Fitting a nanobody to an archaeal PqqD family protein

An arginine stands out from a helix of this archaeal PqqD family protein, a long, charged side chain among mostly small or nonpolar neighbors. The binder was a 121-residue nanobody, numbered here sequentially along its chain. All structures and binding effects were computed, and none has been checked by experiment.

Target sequence: MTVEIEVPVDHPLNSYRPVRTPVWWGWRGEVGKRCSSPSHTGRPVVLRIEKQFSRFERALARLFRAPKEVRRPLDQMNSLIWELADGQHDFADIVQHLNDAFEEEATPVVERSTAAVRGFVALGVMKLVPEGGAVTWTTEPGQVPQEQSLEPKDPDMDHWS

Starting nanobody: QVQLQESGGGLVQAGGSLRLSCAASRSLSGPYDMNWYRQPPGMQRELVATILSNGLPLYADSVKGRFTISRDRARNTVYLQMNSLKPEDTGVYYCNAWVFPPGTLDYDSYWGQGTQVTVSS

Co-folded model of the target and the binder:
Amino acid sequence: MTVEIEVPVDHPLNSYRPVRTPVWWGWRGEVGKRCSSPSHTGRPVVLRIEKQFSRFERALARLFRAPKEVRRPLDQMNSLIWELADGQHDFADIVQHLNDAFEEEATPVVERSTAAVRGFVALGVMKLVPEGGAVTWTTEPGQVPQEQSLEPKDPDMDHWS
Amino acid sequence: QVQLQESGGGLVQAGGSLRLSCAASRSLSGPYDMNWYRQPPGMQRELVATILSNGLPLYADSVKGRFTISRDRARNTVYLQMNSLKPEDTGVYYCNAWVFPPGTLDYDSYWGQGTQVTVSS
Repeated sequence: MTVEIEVPVDHPLNSYRPVRTPVWWGWRGEVGKRCSSPSHTGRPVVLRIEKQFSRFERALARLFRAPKEVRRPLDQMNSLIWELADGQHDFADIVQHLNDAFEEEATPVVERSTAAVRGFVALGVMKLVPEGGAVTWTTEPGQVPQEQSLEPKDPDMDHWS
Repeated sequence: QVQLQESGGGLVQAGGSLRLSCAASRSLSGPYDMNWYRQPPGMQRELVATILSNGLPLYADSVKGRFTISRDRARNTVYLQMNSLKPEDTGVYYCNAWVFPPGTLDYDSYWGQGTQVTVSS
């Protein structure tokens, strides 16, 4: 059932579009819950972030064969939020789509969406673009932030880049 | 266990100013947001200001231009400067921290006990 969700008028995120930034990411797994946006696949998202090693840490990692990257799989709700954070959806749009896809599972949807967006900002992978602001970067999968140096090397991830 | 203590509340005339402080009992590990909520008399608690982990301040429209949130990471303290106060700003003000553990998108939430702000006409 489609229920319109009202984000409180005074909600601090109302003036913003949450937009993912370039990190290496892709899809993994089967289609889960869907919404009506053509910008999302319904598949779980995985982020890959290169570990930042010092010279000593790099030597130790080589000796012990430690992984060079951190995989951050997203649950279904956070995956949908990530996919919708493409610069074409403001916060209220994201809340509505999450509610449409997950219904009672997303309750309380405004609070959950707020927490997820703030969590992505805290992780350093999402920016809040003010109303009227420009998105000056690509949101396509497989892009790498200027300060990261990752090659695409995860055959478990599929994406169109 | 992190404890938050608010201070700086009180009685002030309309048009006046107050500065609220929220001190954490210890350094907060990892990225964190600091939030100020208020509970007006007979109403539900509402978010008025946030300083995000990346330093971006966010405000409810009702306080934009009048309130300023800031953070002193060295003192584990967050401030709310409230200028041009109105009777509608009356309420109990709570600080709240969202601390994001490494490796997850989950957060731990910590609340202060609140400080009363009363703005008389």

That arginine, Arg118, began against the nanobody's Asp33, Asn35, Leu52, Trp98 and Phe100. The nanobody's CDR2 also covered the target's Pro12, Tyr16 and Leu128, while CDR3 lay along the helix. Each step edited the best design so far, called the parent.

Step 1. Changing glycine 103 to tyrosine in CDR3 was predicted to be helpful. The glycine had only grazed the target's Arg72. The tyrosine lay against Lys51 and Val70, hydrogen-bonded to the backbone of Gln52, and used its own backbone to bond with Arg72. A ring with a polar tip seemed to suit this partly nonpolar surface, and the variant became the parent.

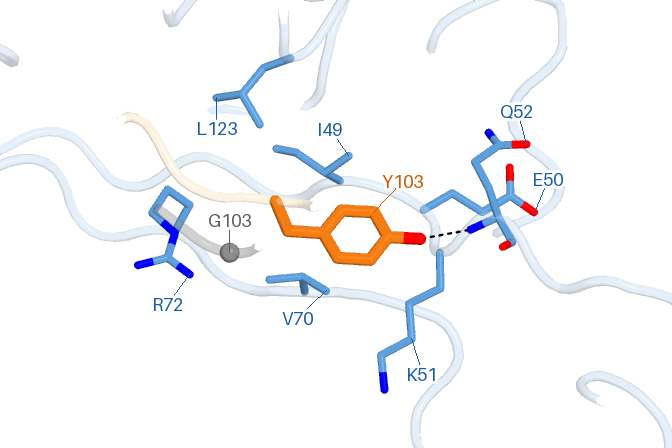
Glycine 103 to tyrosine near target Lys51, Gln52, Val70 and Arg72, with the old side chain gray, the new one orange and target residues blue. Dashes in these pictures mark polar contacts in a single prediction; only those that persist from model to model count as bonds in the text.

Step 2. Tyrosine 59 to phenylalanine in CDR2, together with tyrosine 103 to histidine, ranked lower and was dropped. Either ring at 59 only brushed the target's Pro12. His103 still met Val70 and Arg72 but lost Lys51 and the bond to Gln52. Its shorter reach was the likelier cause, although the edits were not separated.

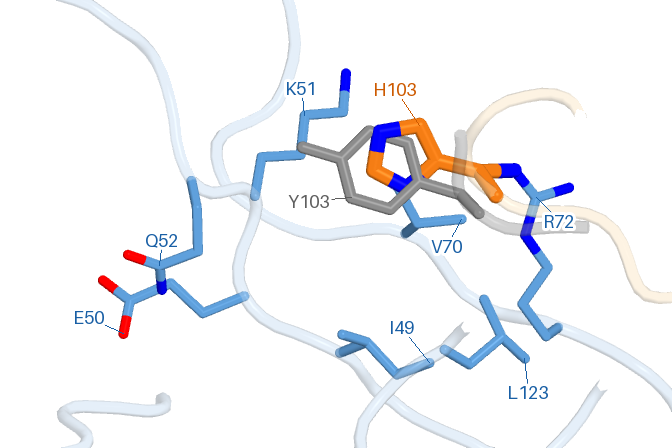
Tyrosine 103 to histidine near target Lys51, Gln52, Val70 and Arg72.

Step 3. Phenylalanine 100 to valine in CDR3 made the nanobody much less likely to bind, by the model. The ring had covered the target's Arg118, Gly119 and Ala122, whereas valine reached only Ala122. The nanobody's Leu52 and Asn54 also lost their hold on the helix. Glycine leaves a helix surface open, and a broad ring probably filled that space better. Phe100 stayed.

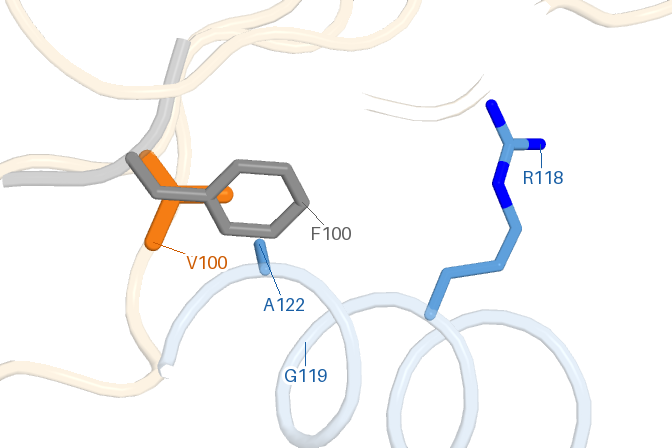
Phenylalanine 100 to valine beside target Arg118, Gly119 and Ala122.

Step 4. Aspartate 33 to tryptophan in CDR1 left the ranking about unchanged and was not kept. Tryptophan gave up the salt bridge to the target's Arg118, instead bonding to its backbone and resting against it and Val121. Nearby, the nanobody's Leu52 shifted from Arg118 to Ala122, and Ser53 and Asn54 lost their contacts. Gains and losses apparently canceled in this parent.

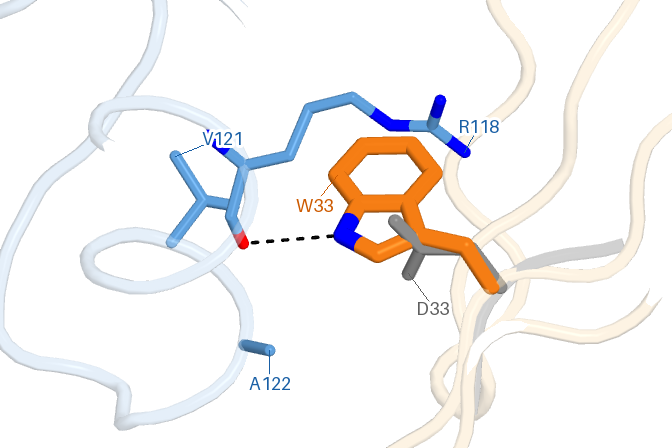
Aspartate 33 to tryptophan beside target Arg118, Val121 and Ala122.

Step 5. Leucine 52 to phenylalanine in CDR2 was predicted to be harmless, but no improvement. Leucine had leaned on the target's Arg118, and the ring extended to Leu13, Val121 and Leu128 as well. The contacts did not explain why this wider nonpolar footprint brought no gain. The parent kept its leucine.

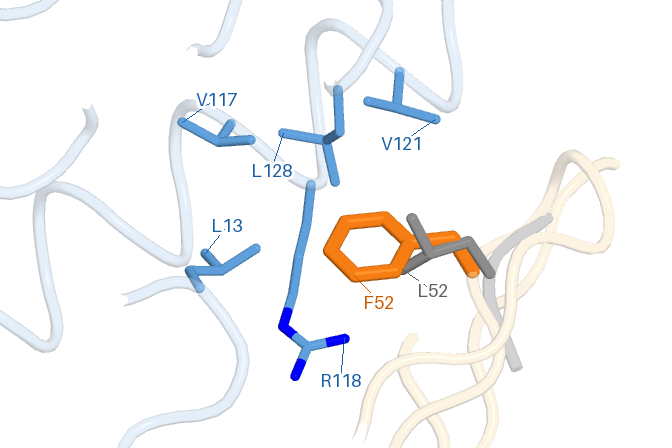
Leucine 52 to phenylalanine among target Leu13, Arg118, Val121 and Leu128.

Step 6. Leucine 56 to isoleucine in CDR2, with tyrosine 103 to tryptophan, was strongly disfavored by the calculation. Leu56 had rested on the target's Leu128, but isoleucine found no stable contact, and the nanobody's Asn54 left Val121. Trp103 held on to Arg72 while losing Lys51, Gln52 and Val70. Both replacements may have been the wrong shape, and the blame could not be divided. Neither was kept.

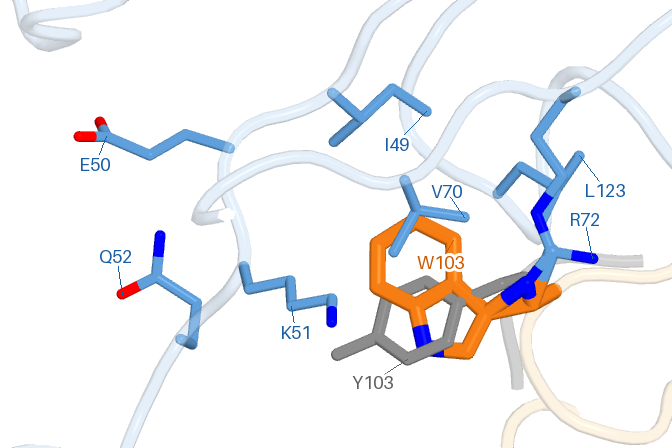
Tyrosine 103 to tryptophan near target Lys51, Gln52, Val70 and Arg72.

Step 7. Tyrosine 103 to proline and leucine 105 to isoleucine, both in CDR3, were together expected to hurt. Isoleucine kept leucine's contacts with the target's Asn78, Gly119, Phe120 and Leu123. Proline, short and without a hydrogen-bond donor, touched only Val70 and lost the bonds to Gln52 and Arg72. That pointed toward position 103, without clearing the isoleucine. The parent stood.

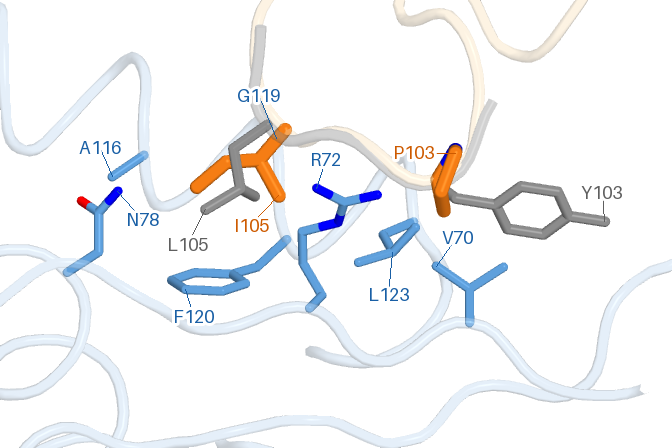
Leucine 105 to isoleucine and tyrosine 103 to proline, with target Val70, Arg72, Asn78, Gly119, Phe120 and Leu123.

Step 8. Leucine 58 to alanine in CDR2 ranked higher and gave a new parent. Alanine still touched the target's Pro12 and Tyr16 but let go of Leu13, while the nanobody's Leu52 gained contact with Leu128. Perhaps the larger side chain had crowded this nonpolar patch, and trimming it let the loop settle.

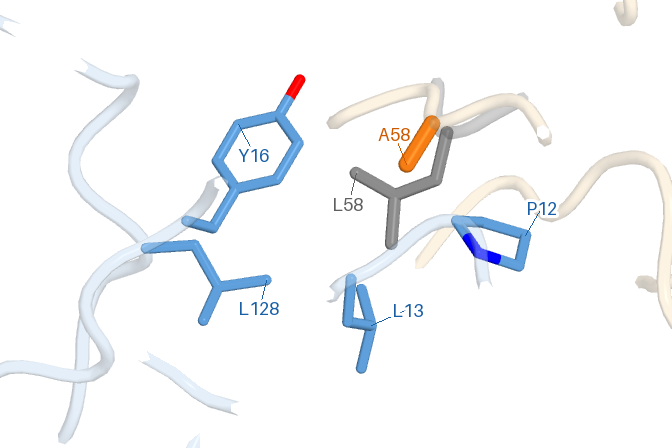
Leucine 58 to alanine near target Pro12, Leu13, Tyr16 and Leu128.

Step 9. Aspartate 33 to tryptophan, now in the Ala58 parent, was predicted to be harmful and was discarded. As before, it traded the salt bridge to the target's Arg118 for a backbone bond and contact with Val121. The nanobody's Ala60 reached Pro12 and Tyr103 reached Ile49, but Leu52 lost Arg118 and Leu128, and Ser53 lost Ala122. The bulky ring may have undone the CDR2 fit gained with Ala58, which would explain why it cost more here.

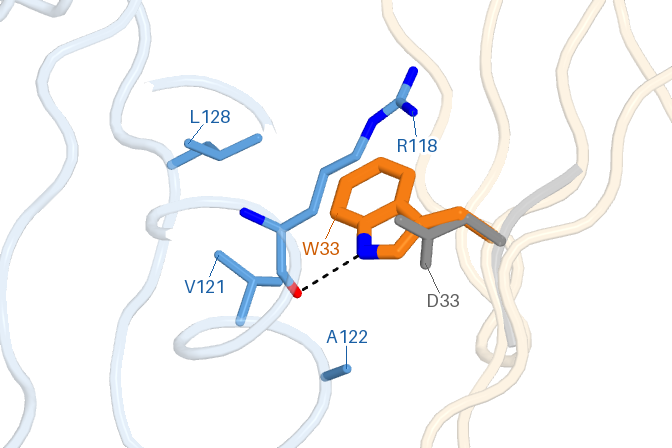
Aspartate 33 to tryptophan with target Arg118, Val121, Ala122 and Leu128.

Step 10. Leucine 52 to glycine, combined with leucine 105 to threonine, ranked far lower and was set aside. Leu52 had contacted the target's Arg118 and Leu128, and Leu105 had sat among Asn78, Gly119, Phe120, Leu123 and Ser161. The variant could not be placed reliably, so its contacts were unknown. Stripping nonpolar bulk from both loops was a plausible cause, but neither edit could be singled out here.

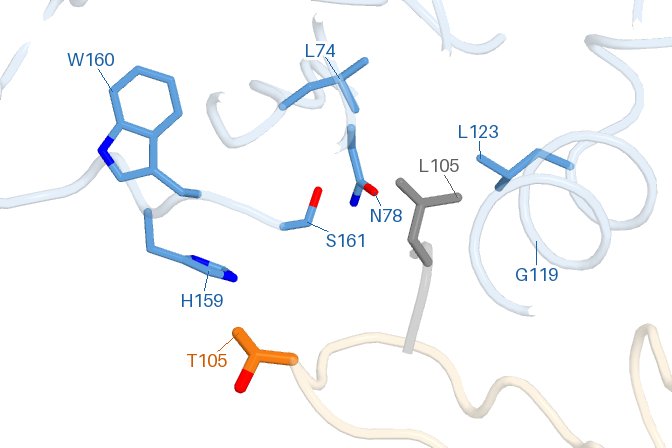
Leucine 105 to threonine, overlaid on the parent's pose, near target Asn78, Gly119, Leu123 and Ser161.

Step 11. Asparagine 35 to aspartate in CDR1 was predicted to make little difference and was not retained. A hydrogen bond to the target's Arg118 became a salt bridge, but the nanobody's Thr50 lost its own bond to that arginine and met Pro12 instead. Pro57 gained a backbone bond to the target's Tyr16, while Ala58 lost Tyr16 and Leu52 lost Leu128. These losses may have offset the added charge pairing.

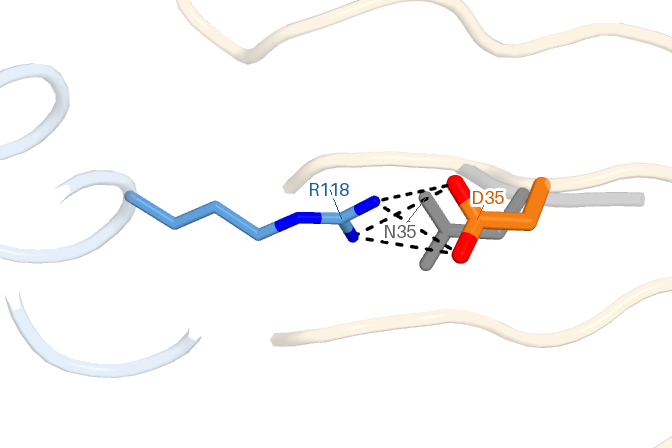
Asparagine 35 to aspartate beside target Arg118.

Step 12. Tyrosine 103 to leucine was expected to hurt badly, and the tyrosine stayed. The contacts with the target's Lys51, Gln52, Val70 and Arg72 gave way to a complex with no trustworthy orientation. Leucine has neither the flat ring nor the hydroxyl, so nonpolar bulk alone seemed a poor match here.

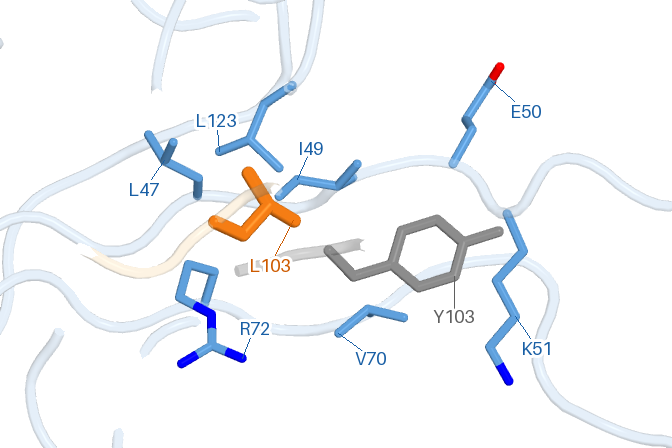
Tyrosine 103 to leucine, overlaid on the parent's pose, near target Lys51, Val70 and Arg72.

Step 13. Tyrosine 59 to valine came out about level in the calculation, leaving the parent in place. Both residues only skimmed the target's Pro12. Elsewhere, the nanobody's Ala60 gained Pro12 and Tyr107 lost Ala115. Position 59 appeared peripheral, which supported blaming the histidine in step 2.

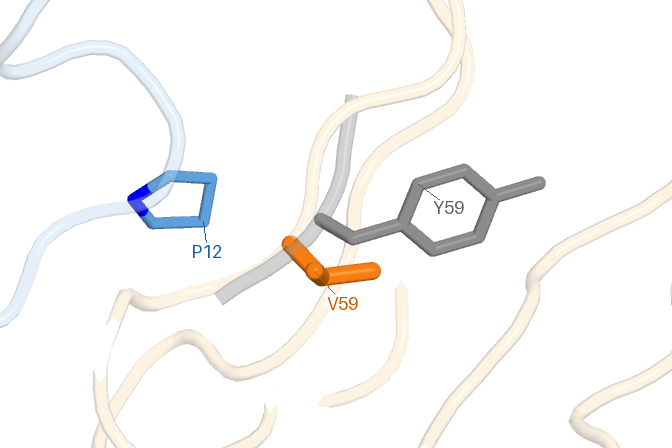
Tyrosine 59 to valine beside target Pro12.

Step 14. Leucine 52 to glycine on its own made binding far less likely, by the model, and was rejected. The side chain spanning the target's Arg118 and Leu128 was gone, and no dependable pose emerged. An empty space or a looser loop could be responsible. This edit sufficed for a drop like that in step 10, leaving the effect of Thr105 unknown.

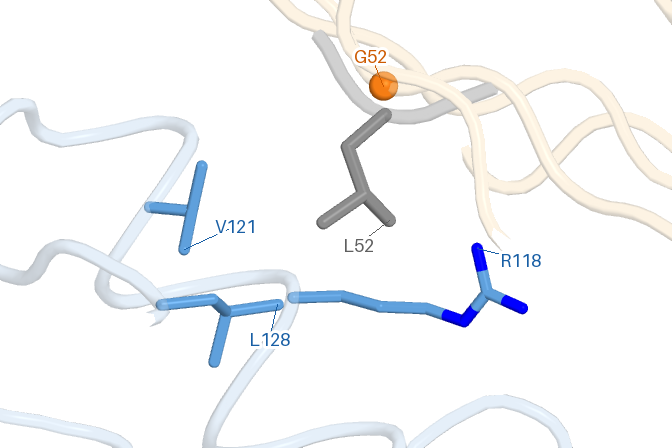
Leucine 52 to glycine, overlaid on the parent's pose, near target Arg118, Val121 and Leu128.

Step 15. Asparagine 35 to aspartate together with leucine 52 to phenylalanine was favored by the calculation, and both were kept. Asp35 again formed a salt bridge to the target's Arg118, with much the same shifts at the nanobody's Thr50, Pro57 and Ala58. Phe52 held Arg118 and Leu128 and added Pro12, Leu13 and Tyr16. The nanobody's Tyr103 gained Ile49, and Ser62 lost a backbone bond to Asp10. Neither edit had helped alone, but phenylalanine had been tried only beside Leu58. It may have used room freed by Ala58, or made up for packing lost with Asp35.

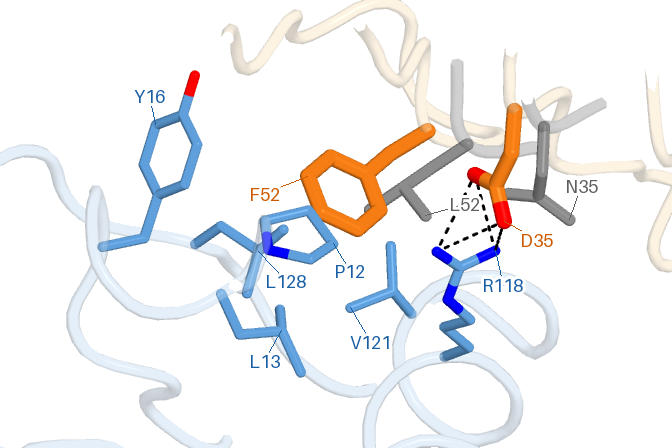
Leucine 52 to phenylalanine and asparagine 35 to aspartate, with target Pro12, Leu13, Tyr16, Arg118 and Leu128.

The best design carried Asp35, Phe52, Ala58 and Tyr103. It ranked far above the start, with a confidently predicted interface.

Final nanobody: QVQLQESGGGLVQAGGSLRLSCAASRSLSGPYDMDWYRQPPGMQRELVATIFSNGLPAYADSVKGRFTISRDRARNTVYLQMNSLKPEDTGVYYCNAWVFPPYTLDYDSYWGQGTQVTVSS

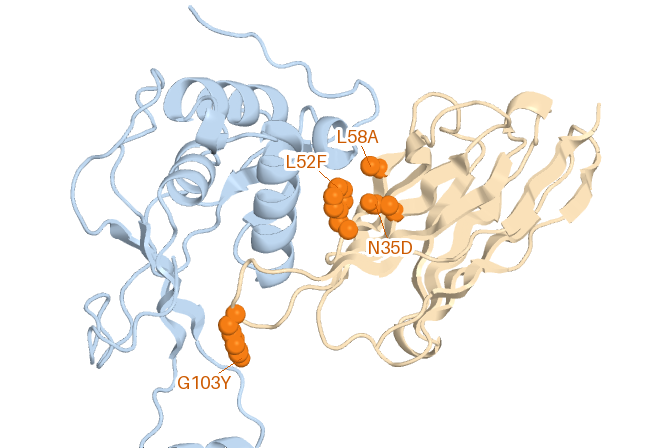
The final complex, with the target pale blue, the nanobody pale orange and side chains that differ from the start as orange spheres.

For this target, the predictions favored surrounding Arg118 with acidic side chains at binder positions 33 and 35 and aromatic rings at 98 and 100. The patch around the target's Pro12, Tyr16 and Leu128 suited a large nonpolar residue at 52 and a small one at 58, with Phe52 and Asp35 favored as a pair. Tyrosine was the preferred residue at 103, packing on the target's strands and bonding to the Gln52 backbone. Leucines at 56 and 105 made nonpolar contacts, though neither was tested alone, while 59 was tolerant. The predictions argued against shrinking 52 or 100, replacing Tyr103, or putting tryptophan at 33 once Ala58 was in place.